# Side-chain edits in a minibinder against a CASTOR ACT domain protein

The starting design is a 79-residue minibinder modelled against a CASTOR ACT domain-containing protein from Chloroflexota.

Target sequence: MKLEILEGTYVVIKLPFDYILDQKIFNFQFFNITKTNSELSLVIRTDENFNFKEFPFEDDWNIFKFAHTLDFSMVGVLENVIKPLSENGISVFVLSTYDTDYVMFKSSNKNKIIKILELLDYEFVN

Starting binder: RLDFREAAALLESFVATLGGDNSELLARMLEALREFDGEDEGLYPVIDPKNPDLLYDVHVRVKDGELSISITVINRAHQ

A model of the two together, with the target as the first chain:
């Protein structure tokens, strides 16, 4: 199974609940917006033109994805990746899309994650 | 089980967060949400007619009793 690490680092931003997004965000290469009854969060590449330091934030994230479109009949594909990381004490966040899953991890864990998953026959492509 | 009215209210709040005129996007997202049974989670691709090159993957999830709605977008190099 092939995995791909996205270029750049990412930041998770806690926005005020009633914040209205600047339309420029829709031109970004990658973004995630999540809203609950109590929280609004935004995930973008750290180098985007958005002043995230005005808000509570967590930076130094990387993201990997499955390099191929996932077939819905492929049972346990995500868990087979997540479980070994969890068993090694590595916390991750998953962003699911129609075509694939994106797995967010702290940049400090990058080499450890690569080693763990390569020992399990995953291949990181560039 | 997720109450559809509660989910729709959060979706309206979510769409308002996006700014601009979102009436058509909201209508399409509400239509997709009707397929959500409230049992687990749902992932619904939605196209904004005003931005047809953007595919919104609307992810509706209930975790620990809290409803969340999220969108992940990857902008493509071509349209």
């Amino acid at each position: 199974m092939k995995l791909e690490i996205l270029e750049g680092t990412y930041v998770v931003i806690k926005l005020p609940f009633d914040y209205i997004l600047d339309q420029k965000i829709f031109n970004f290469q990658f973004f995630n917006i999540t809203k609950t009854n109590s929280e609004l969060s935004l995930v973008i590449r750290t180098d985007e033109n958005f002043n995230f330091k005005e808000f509570p934030f967590e930076d130094d994230w990387n993201i990997f994805k499955f390099a191929h479109t996932l077939d819905f009949s492929m049972v346990g594909v995500l868990e087979n990746v997540i479980k070994p990381l969890s068993e090694n004490g590595i916390s991750v966040f998953v962003l699911s899309t129609y075509d694939t899953d994106y797995v967010m991890f702290k940049s400090s864990n990058k080499n450890k994650i690569i080693k763990i998953l390569e020992l399990l026959d995953y291949e990181f492509v560039n | 089980r997720l109450d559809f009215r509660e989910a729709a209210a959060l979706l309206e709040s979510f769409v308002a967060t996006l700014g601009g005129d979102n009436s058509e996007l909201l209508a399409r997202m509400l239509e997709a949400l009707r397929e959500f049974d409230g049992e687990d989670e749902g992932l619904y691709p939605v196209i904004d007619p005003k931005n047809p090159d953007l595919l919104y993957d609307v992810h509706v999830r209930v975790k620990d009793g809290e409803l969340s709605i999220s969108i992940t977008v990857i902008n493509r190099a071509h349209q």

The binder's third strand pairs, backbone to backbone, with target residues Gln29 to Lys35. Its first helix and the following loop lie against target Leu21, Phe26, Ile33 and Lys35, while its first two strands meet target Ser96, Thr97 and Tyr98.

All structures and binding outcomes here are computed, not measured. Each edit is made to the best design so far and judged against it.

## Design 1: E66Q

Binder Glu66, in the third strand, hydrogen-bonds to target Thr36 and Ser38. The predicted verdict on E66Q is that it is inconsequential. Glutamine only grazes that loop, suggesting that these bonds are dispensable here.

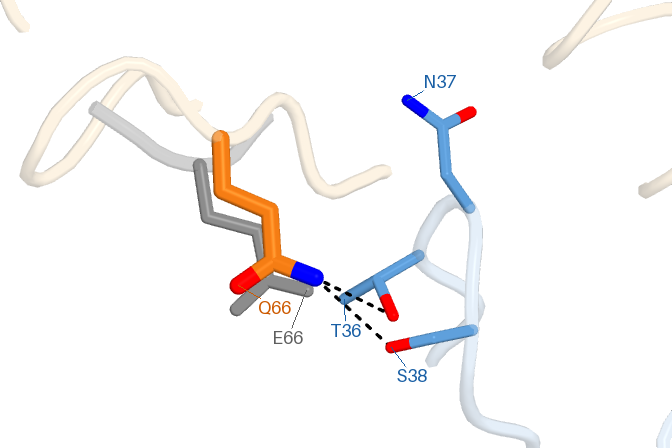
E66Q beside target Thr36, Asn37 and Ser38, with the old side chain gray, the new one orange and target residues blue. These views use one predicted model apiece and draw its polar contacts as dashes; the text goes by what most predictions agree on, which may be fewer bonds.

## Design 2: L10Q

Binder Leu10, in the first helix, rests against target Thr36. With L10Q, predicted binding stays put. Glutamine hydrogen-bonds to target Asn37 while binder Glu66 loses its bond to target Ser38, perhaps an even trade.

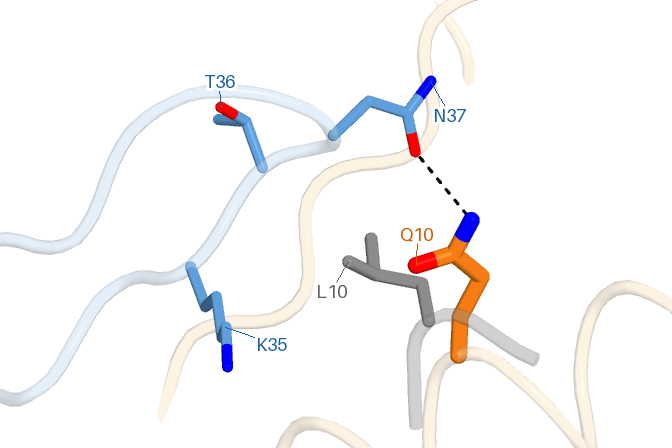
L10Q beside target Lys35, Thr36 and Asn37.

## Design 3: T72I

Binder Thr72, in the third strand, touches target Phe30 and Thr97 and hydrogen-bonds to Asn32. Applied here, T72I is binding-neutral in the model. Isoleucine gives up the bond but also reaches target Leu95 and Tyr102, so nonpolar contact may compensate.

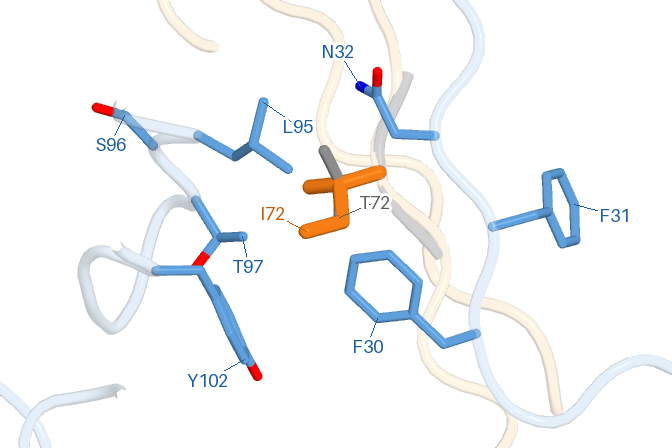
T72I among target Phe30, Asn32, Leu95, Thr97 and Tyr102.

## Design 4: I71R

Binder Ile71, midway along the third strand, bonds through its backbone to target Asn32 and Ile33. The I71R binder is predicted to bind far more weakly than the best design so far. It cannot be placed reliably on the target; a long, charged side chain probably fits poorly beside the target's nonpolar residues.

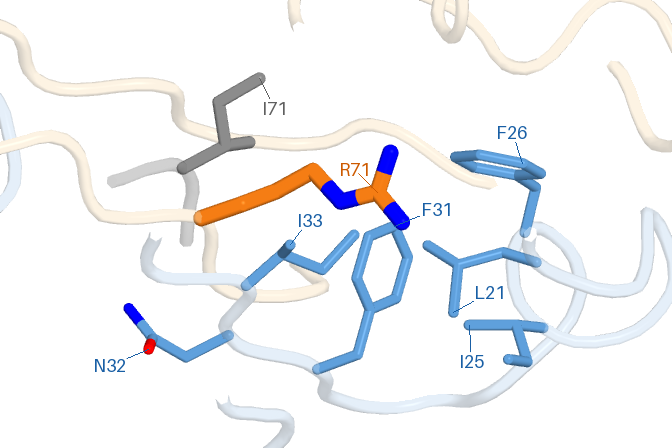
I71R laid onto the earlier design's pose, near target Phe26, Phe31, Asn32 and Ile33.

## Design 5: V73F

Binder Val73, in the third strand, meets target Phe31 through both backbone and side chain. Given V73F, the model expects essentially unaltered binding. Phenylalanine keeps both contacts, and the backbone of binder Gly19 gains a bond to target Gln23. This design apparently has room for the ring.

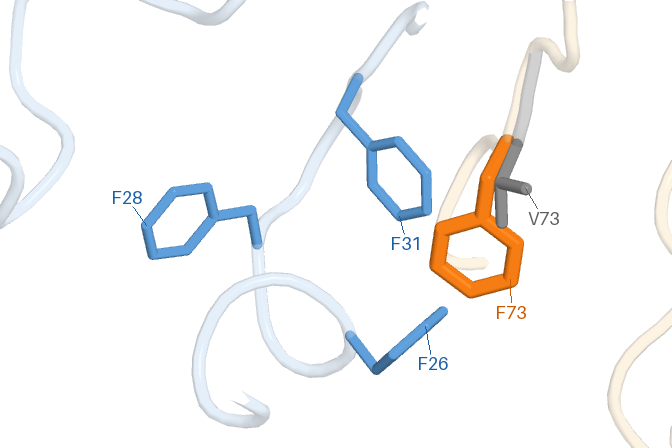
V73F beside target Phe26, Phe28 and Phe31.

## Design 6: L10S

L10S shortens the binder helix residue that leans on target Thr36. It is a neutral change for predicted binding. Serine just brushes target Asn37; elsewhere, binder Ser70 gains bonds to target Asn32 and Thr34, and binder Leu43 leaves target Tyr98. With two polar replacements tolerated, position 10 seems undemanding.

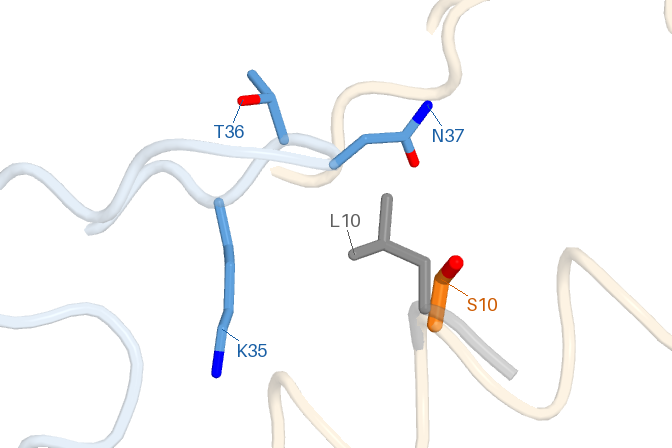
L10S beside target Lys35, Thr36 and Asn37.

## Design 7: D57L

Binder Asp57, in the second strand, lies against target Thr97 and Tyr98. The computed verdict on D57L is detrimental. Leucine keeps those neighbours, but binder Ile74 loses target Phe30 and Tyr102, and binder Asn75 loses its backbone pairing with target Gln29. The edit may unsettle the end of the paired strand.

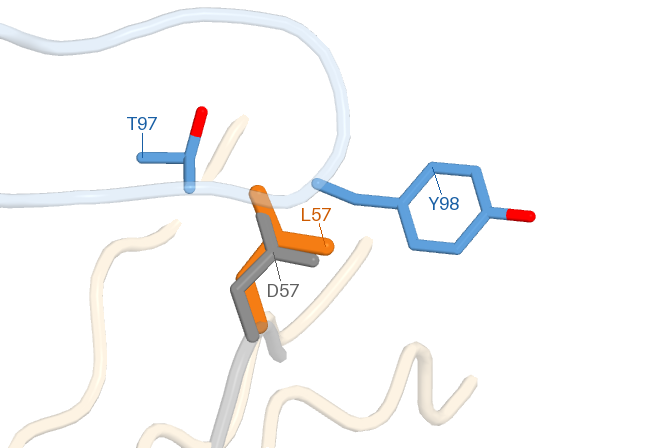
D57L beside target Thr97 and Tyr98.

## Design 8: G19P

Binder Gly19, in the loop after the first helix, only skims target Ile20 and Gln23. With G19P, predicted binding goes up, and the edit is carried forward.

Proline nestles against target Leu21, Asp22, Gln23, Ile25 and Phe26. Its ring probably covers surface that glycine, lacking a side chain, leaves open, and it may stiffen the loop. Other contacts shift too: binder His59 reaches target Ser96, while binder Ser13 and Leu18 each lose a backbone bond to the target.

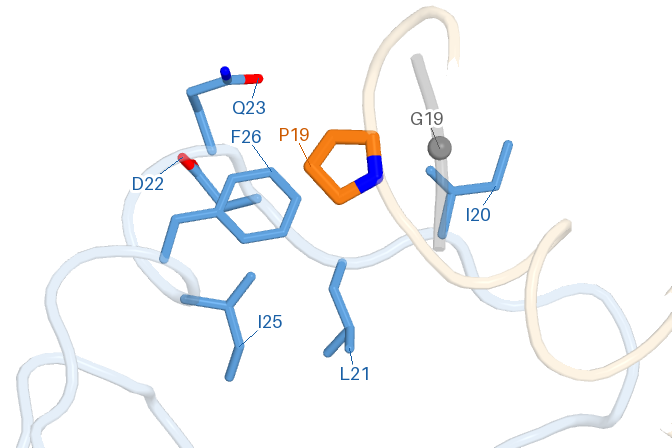
G19P among target Leu21, Asp22, Gln23, Ile25 and Phe26.

## Design 9: I71L

I71L moves a side-chain branch on the binder residue whose backbone bonds to target Asn32 and Ile33. Applied to the best design so far, it disfavors modelled binding. Those bonds survive but, despite some gains elsewhere, binder Leu18 loses target Phe26 and binder His59 loses target Ser96. Shape seems to matter as well as hydrophobicity: isoleucine branches next to the backbone, which suits strands.

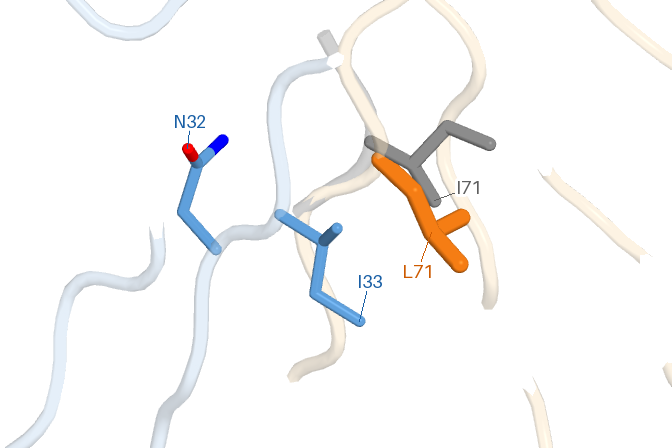
I71L beside target Asn32 and Ile33.

## Design 10: F14K

Binder Phe14, in the first helix, sits against target Ile33. The F14K binder is expected to bind far more weakly than the best design so far. No dependable arrangement of the complex emerges. A plausible cause is the positive charge placed beside the target's nonpolar Ile33 and positive Lys35.

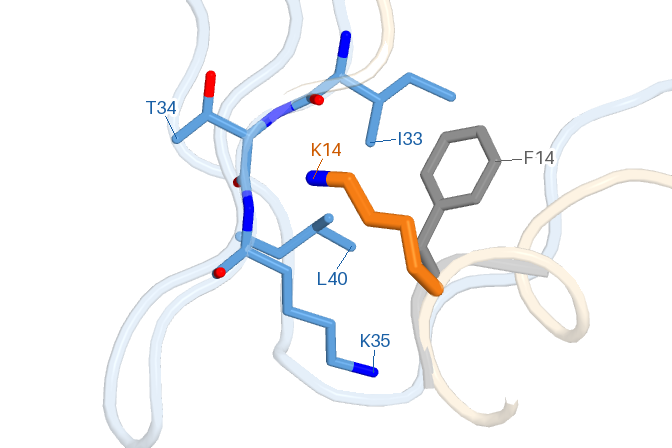
F14K with target Ile33, Thr34, Lys35 and Leu40.

## Design 11: H78K

Binder His78, in the terminal loop, touches target Gln29 and hydrogen-bonds to the backbone of Asn27. Given H78K, the model expects much the same binding. Lysine lies against both residues and bonds through its backbone to target Gln29, apparently an adequate substitute.

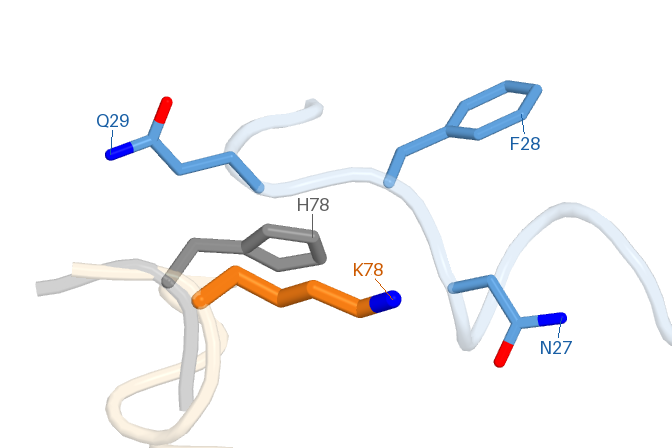
H78K beside target Asn27, Phe28 and Gln29.

## Design 12: Y44F

Binder Tyr44, in the first strand, has no consistent contact with the target. Y44F, which removes its hydroxyl, is a large improvement for predicted binding and is kept alongside G19P.

Phenylalanine scarcely reaches target Tyr98, so direct contact does not explain the gain. Binder Ser13 regains its backbone bond to target Lys35, and binder Glu66 bonds to target Thr36 and Ser38. The effect may be indirect, through how the binder folds or sits.

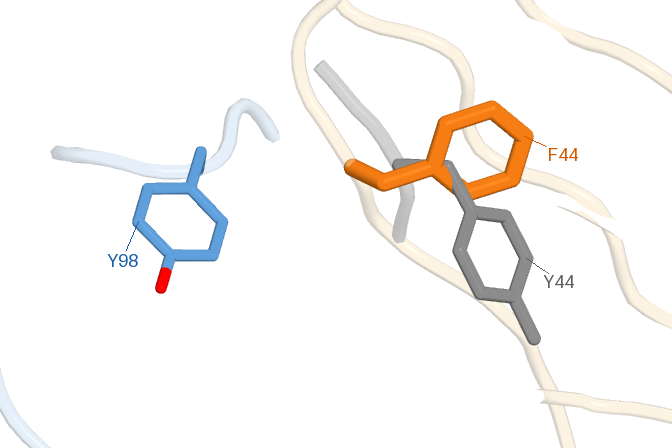
Y44F near target Tyr98.

## Design 13: H78K

With Phe44 in the binder, its His78 still meets target Asn27 and Gln29. The predicted verdict on H78K in this setting is inconsequential. Lysine touches both and this time keeps the bond to the backbone of target Asn27, so the two side chains look interchangeable.

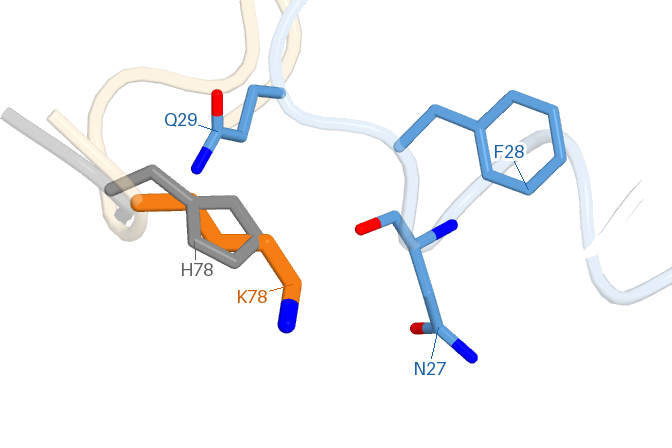
H78K with target Asn27, Phe28 and Gln29.

## Design 14: V73F

Binder Val73 still pairs with and leans on target Phe31. With V73F, predicted binding goes down sharply. The ring now also reaches target Phe26, while binder Pro19 loses target Ile25 and binder Asn75 loses its bond to the backbone of target Phe26.

The same edit is neutral in design 5, before G19P and Y44F. Crowding near the proline is a reasonable inference, although neither intervening edit is isolated as the cause. Tolerance in one background need not carry over to another.

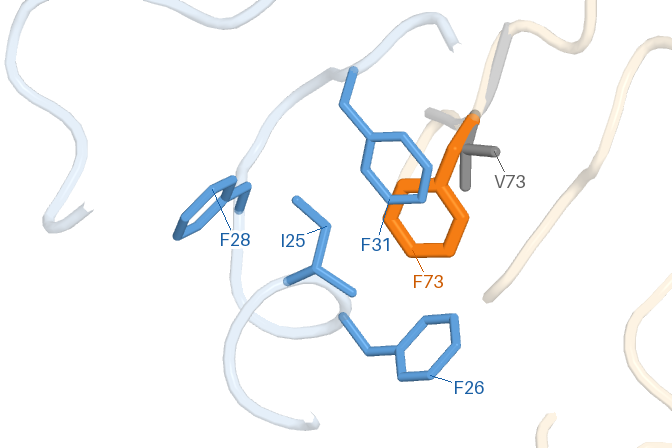
V73F among target Ile25, Phe26, Phe28 and Phe31.

## Design 15: L43E

Binder Leu43, in the first strand, covers target Ser96, Thr97 and Tyr98. Applied to the best design so far, L43E strongly disfavors computed binding. Glutamate keeps these contacts and even bonds to the backbone of target Thr97 and Tyr98, though binder Glu66 loses its bond to target Ser38. Stripping water from a charged group probably costs more than the new bonds repay.

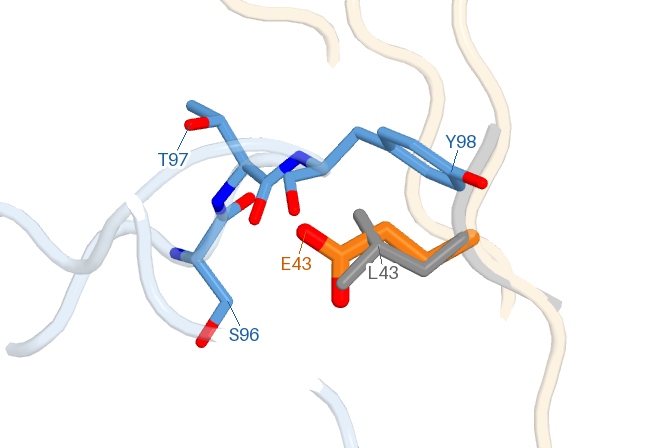
L43E beside target Ser96, Thr97 and Tyr98.

## Design 16: F14V

F14V replaces the binder's aromatic ring against target Ile33 with a smaller nonpolar group. This binder is predicted to bind more strongly than the best design so far, and the edit is kept.

Valine touches target Ile33 and Lys35, and binder Leu18 now reaches target Phe31 and Ile33. The smaller residue may let the leucine settle in, outweighing the bonds to target Lys35 lost by binder Thr17 and the Ser13 backbone. Unlike lysine, valine keeps the patch nonpolar.

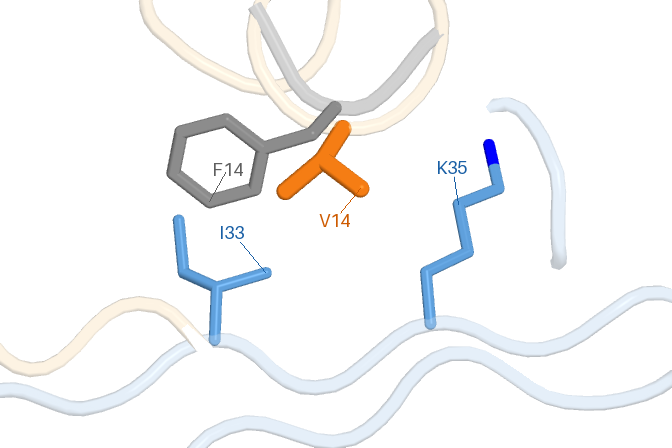
F14V beside target Ile33 and Lys35.

## Design 17: H78N

Binder His78 continues to touch target Gln29 and bond to the backbone of Asn27. Introduced here, H78N is a neutral change for predicted binding. Asparagine retains only the contact with target Gln29, suggesting that the bond adds little.

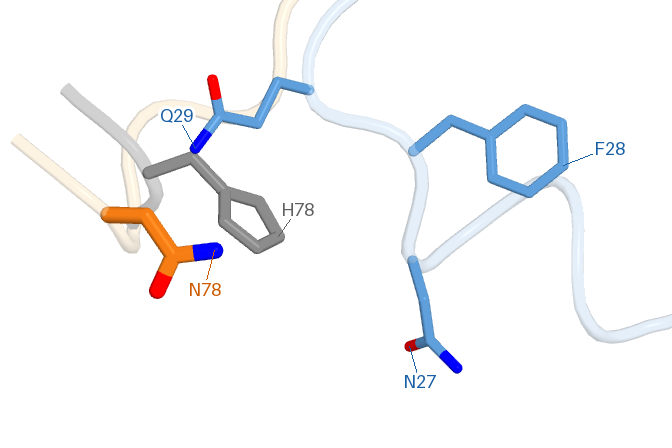
H78N beside target Asn27, Phe28 and Gln29.

## What this target wants from a binder

The best overall is design 16, which carries F14V, G19P and Y44F and is predicted to bind far better than the start, with a confidently modelled interface.

Final binder: RLDFREAAALLESVVATLPGDNSELLARMLEALREFDGEDEGLFPVIDPKNPDLLYDVHVRVKDGELSISITVINRAHQ

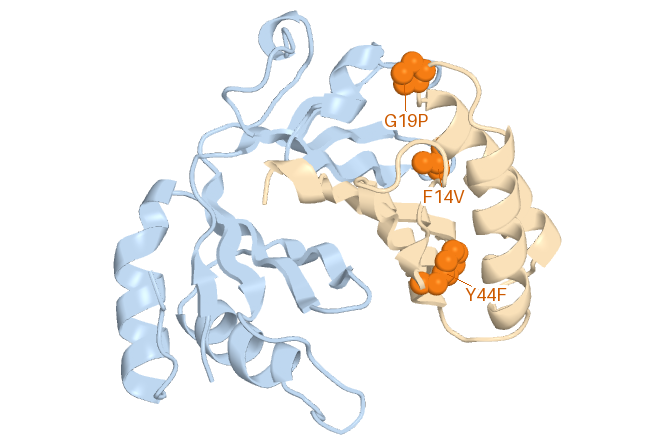
The final complex, with the target pale blue, the binder pale orange and the side chains changed by F14V, G19P and Y44F as orange spheres.

The predictions favor a binder strand whose residues 69, 71, 73 and 75 pair with the backbone of target Lys35, Ile33, Phe31 and Gln29, with the beta-branched Ile71 and Val73 at its centre. Beside it, they favor a compact nonpolar residue at binder position 14, with Leu18 and Pro19 covering the surface around target Phe26. Near target Thr97 and Tyr98, they prefer the binder's nonpolar Leu43, polar Asp57 and, for less clear reasons, Phe44.

They disfavor the charges tried at binder positions 14, 43 and 71, leucine at 57 or 71, and a bulky ring at 73 once Pro19 and Phe44 are present. Binder positions 10, 66, 72 and 78 tolerate the replacements tried. Overall, the predictions favor intact strand pairing and well-fitted nonpolar side chains over extra side-chain hydrogen bonds.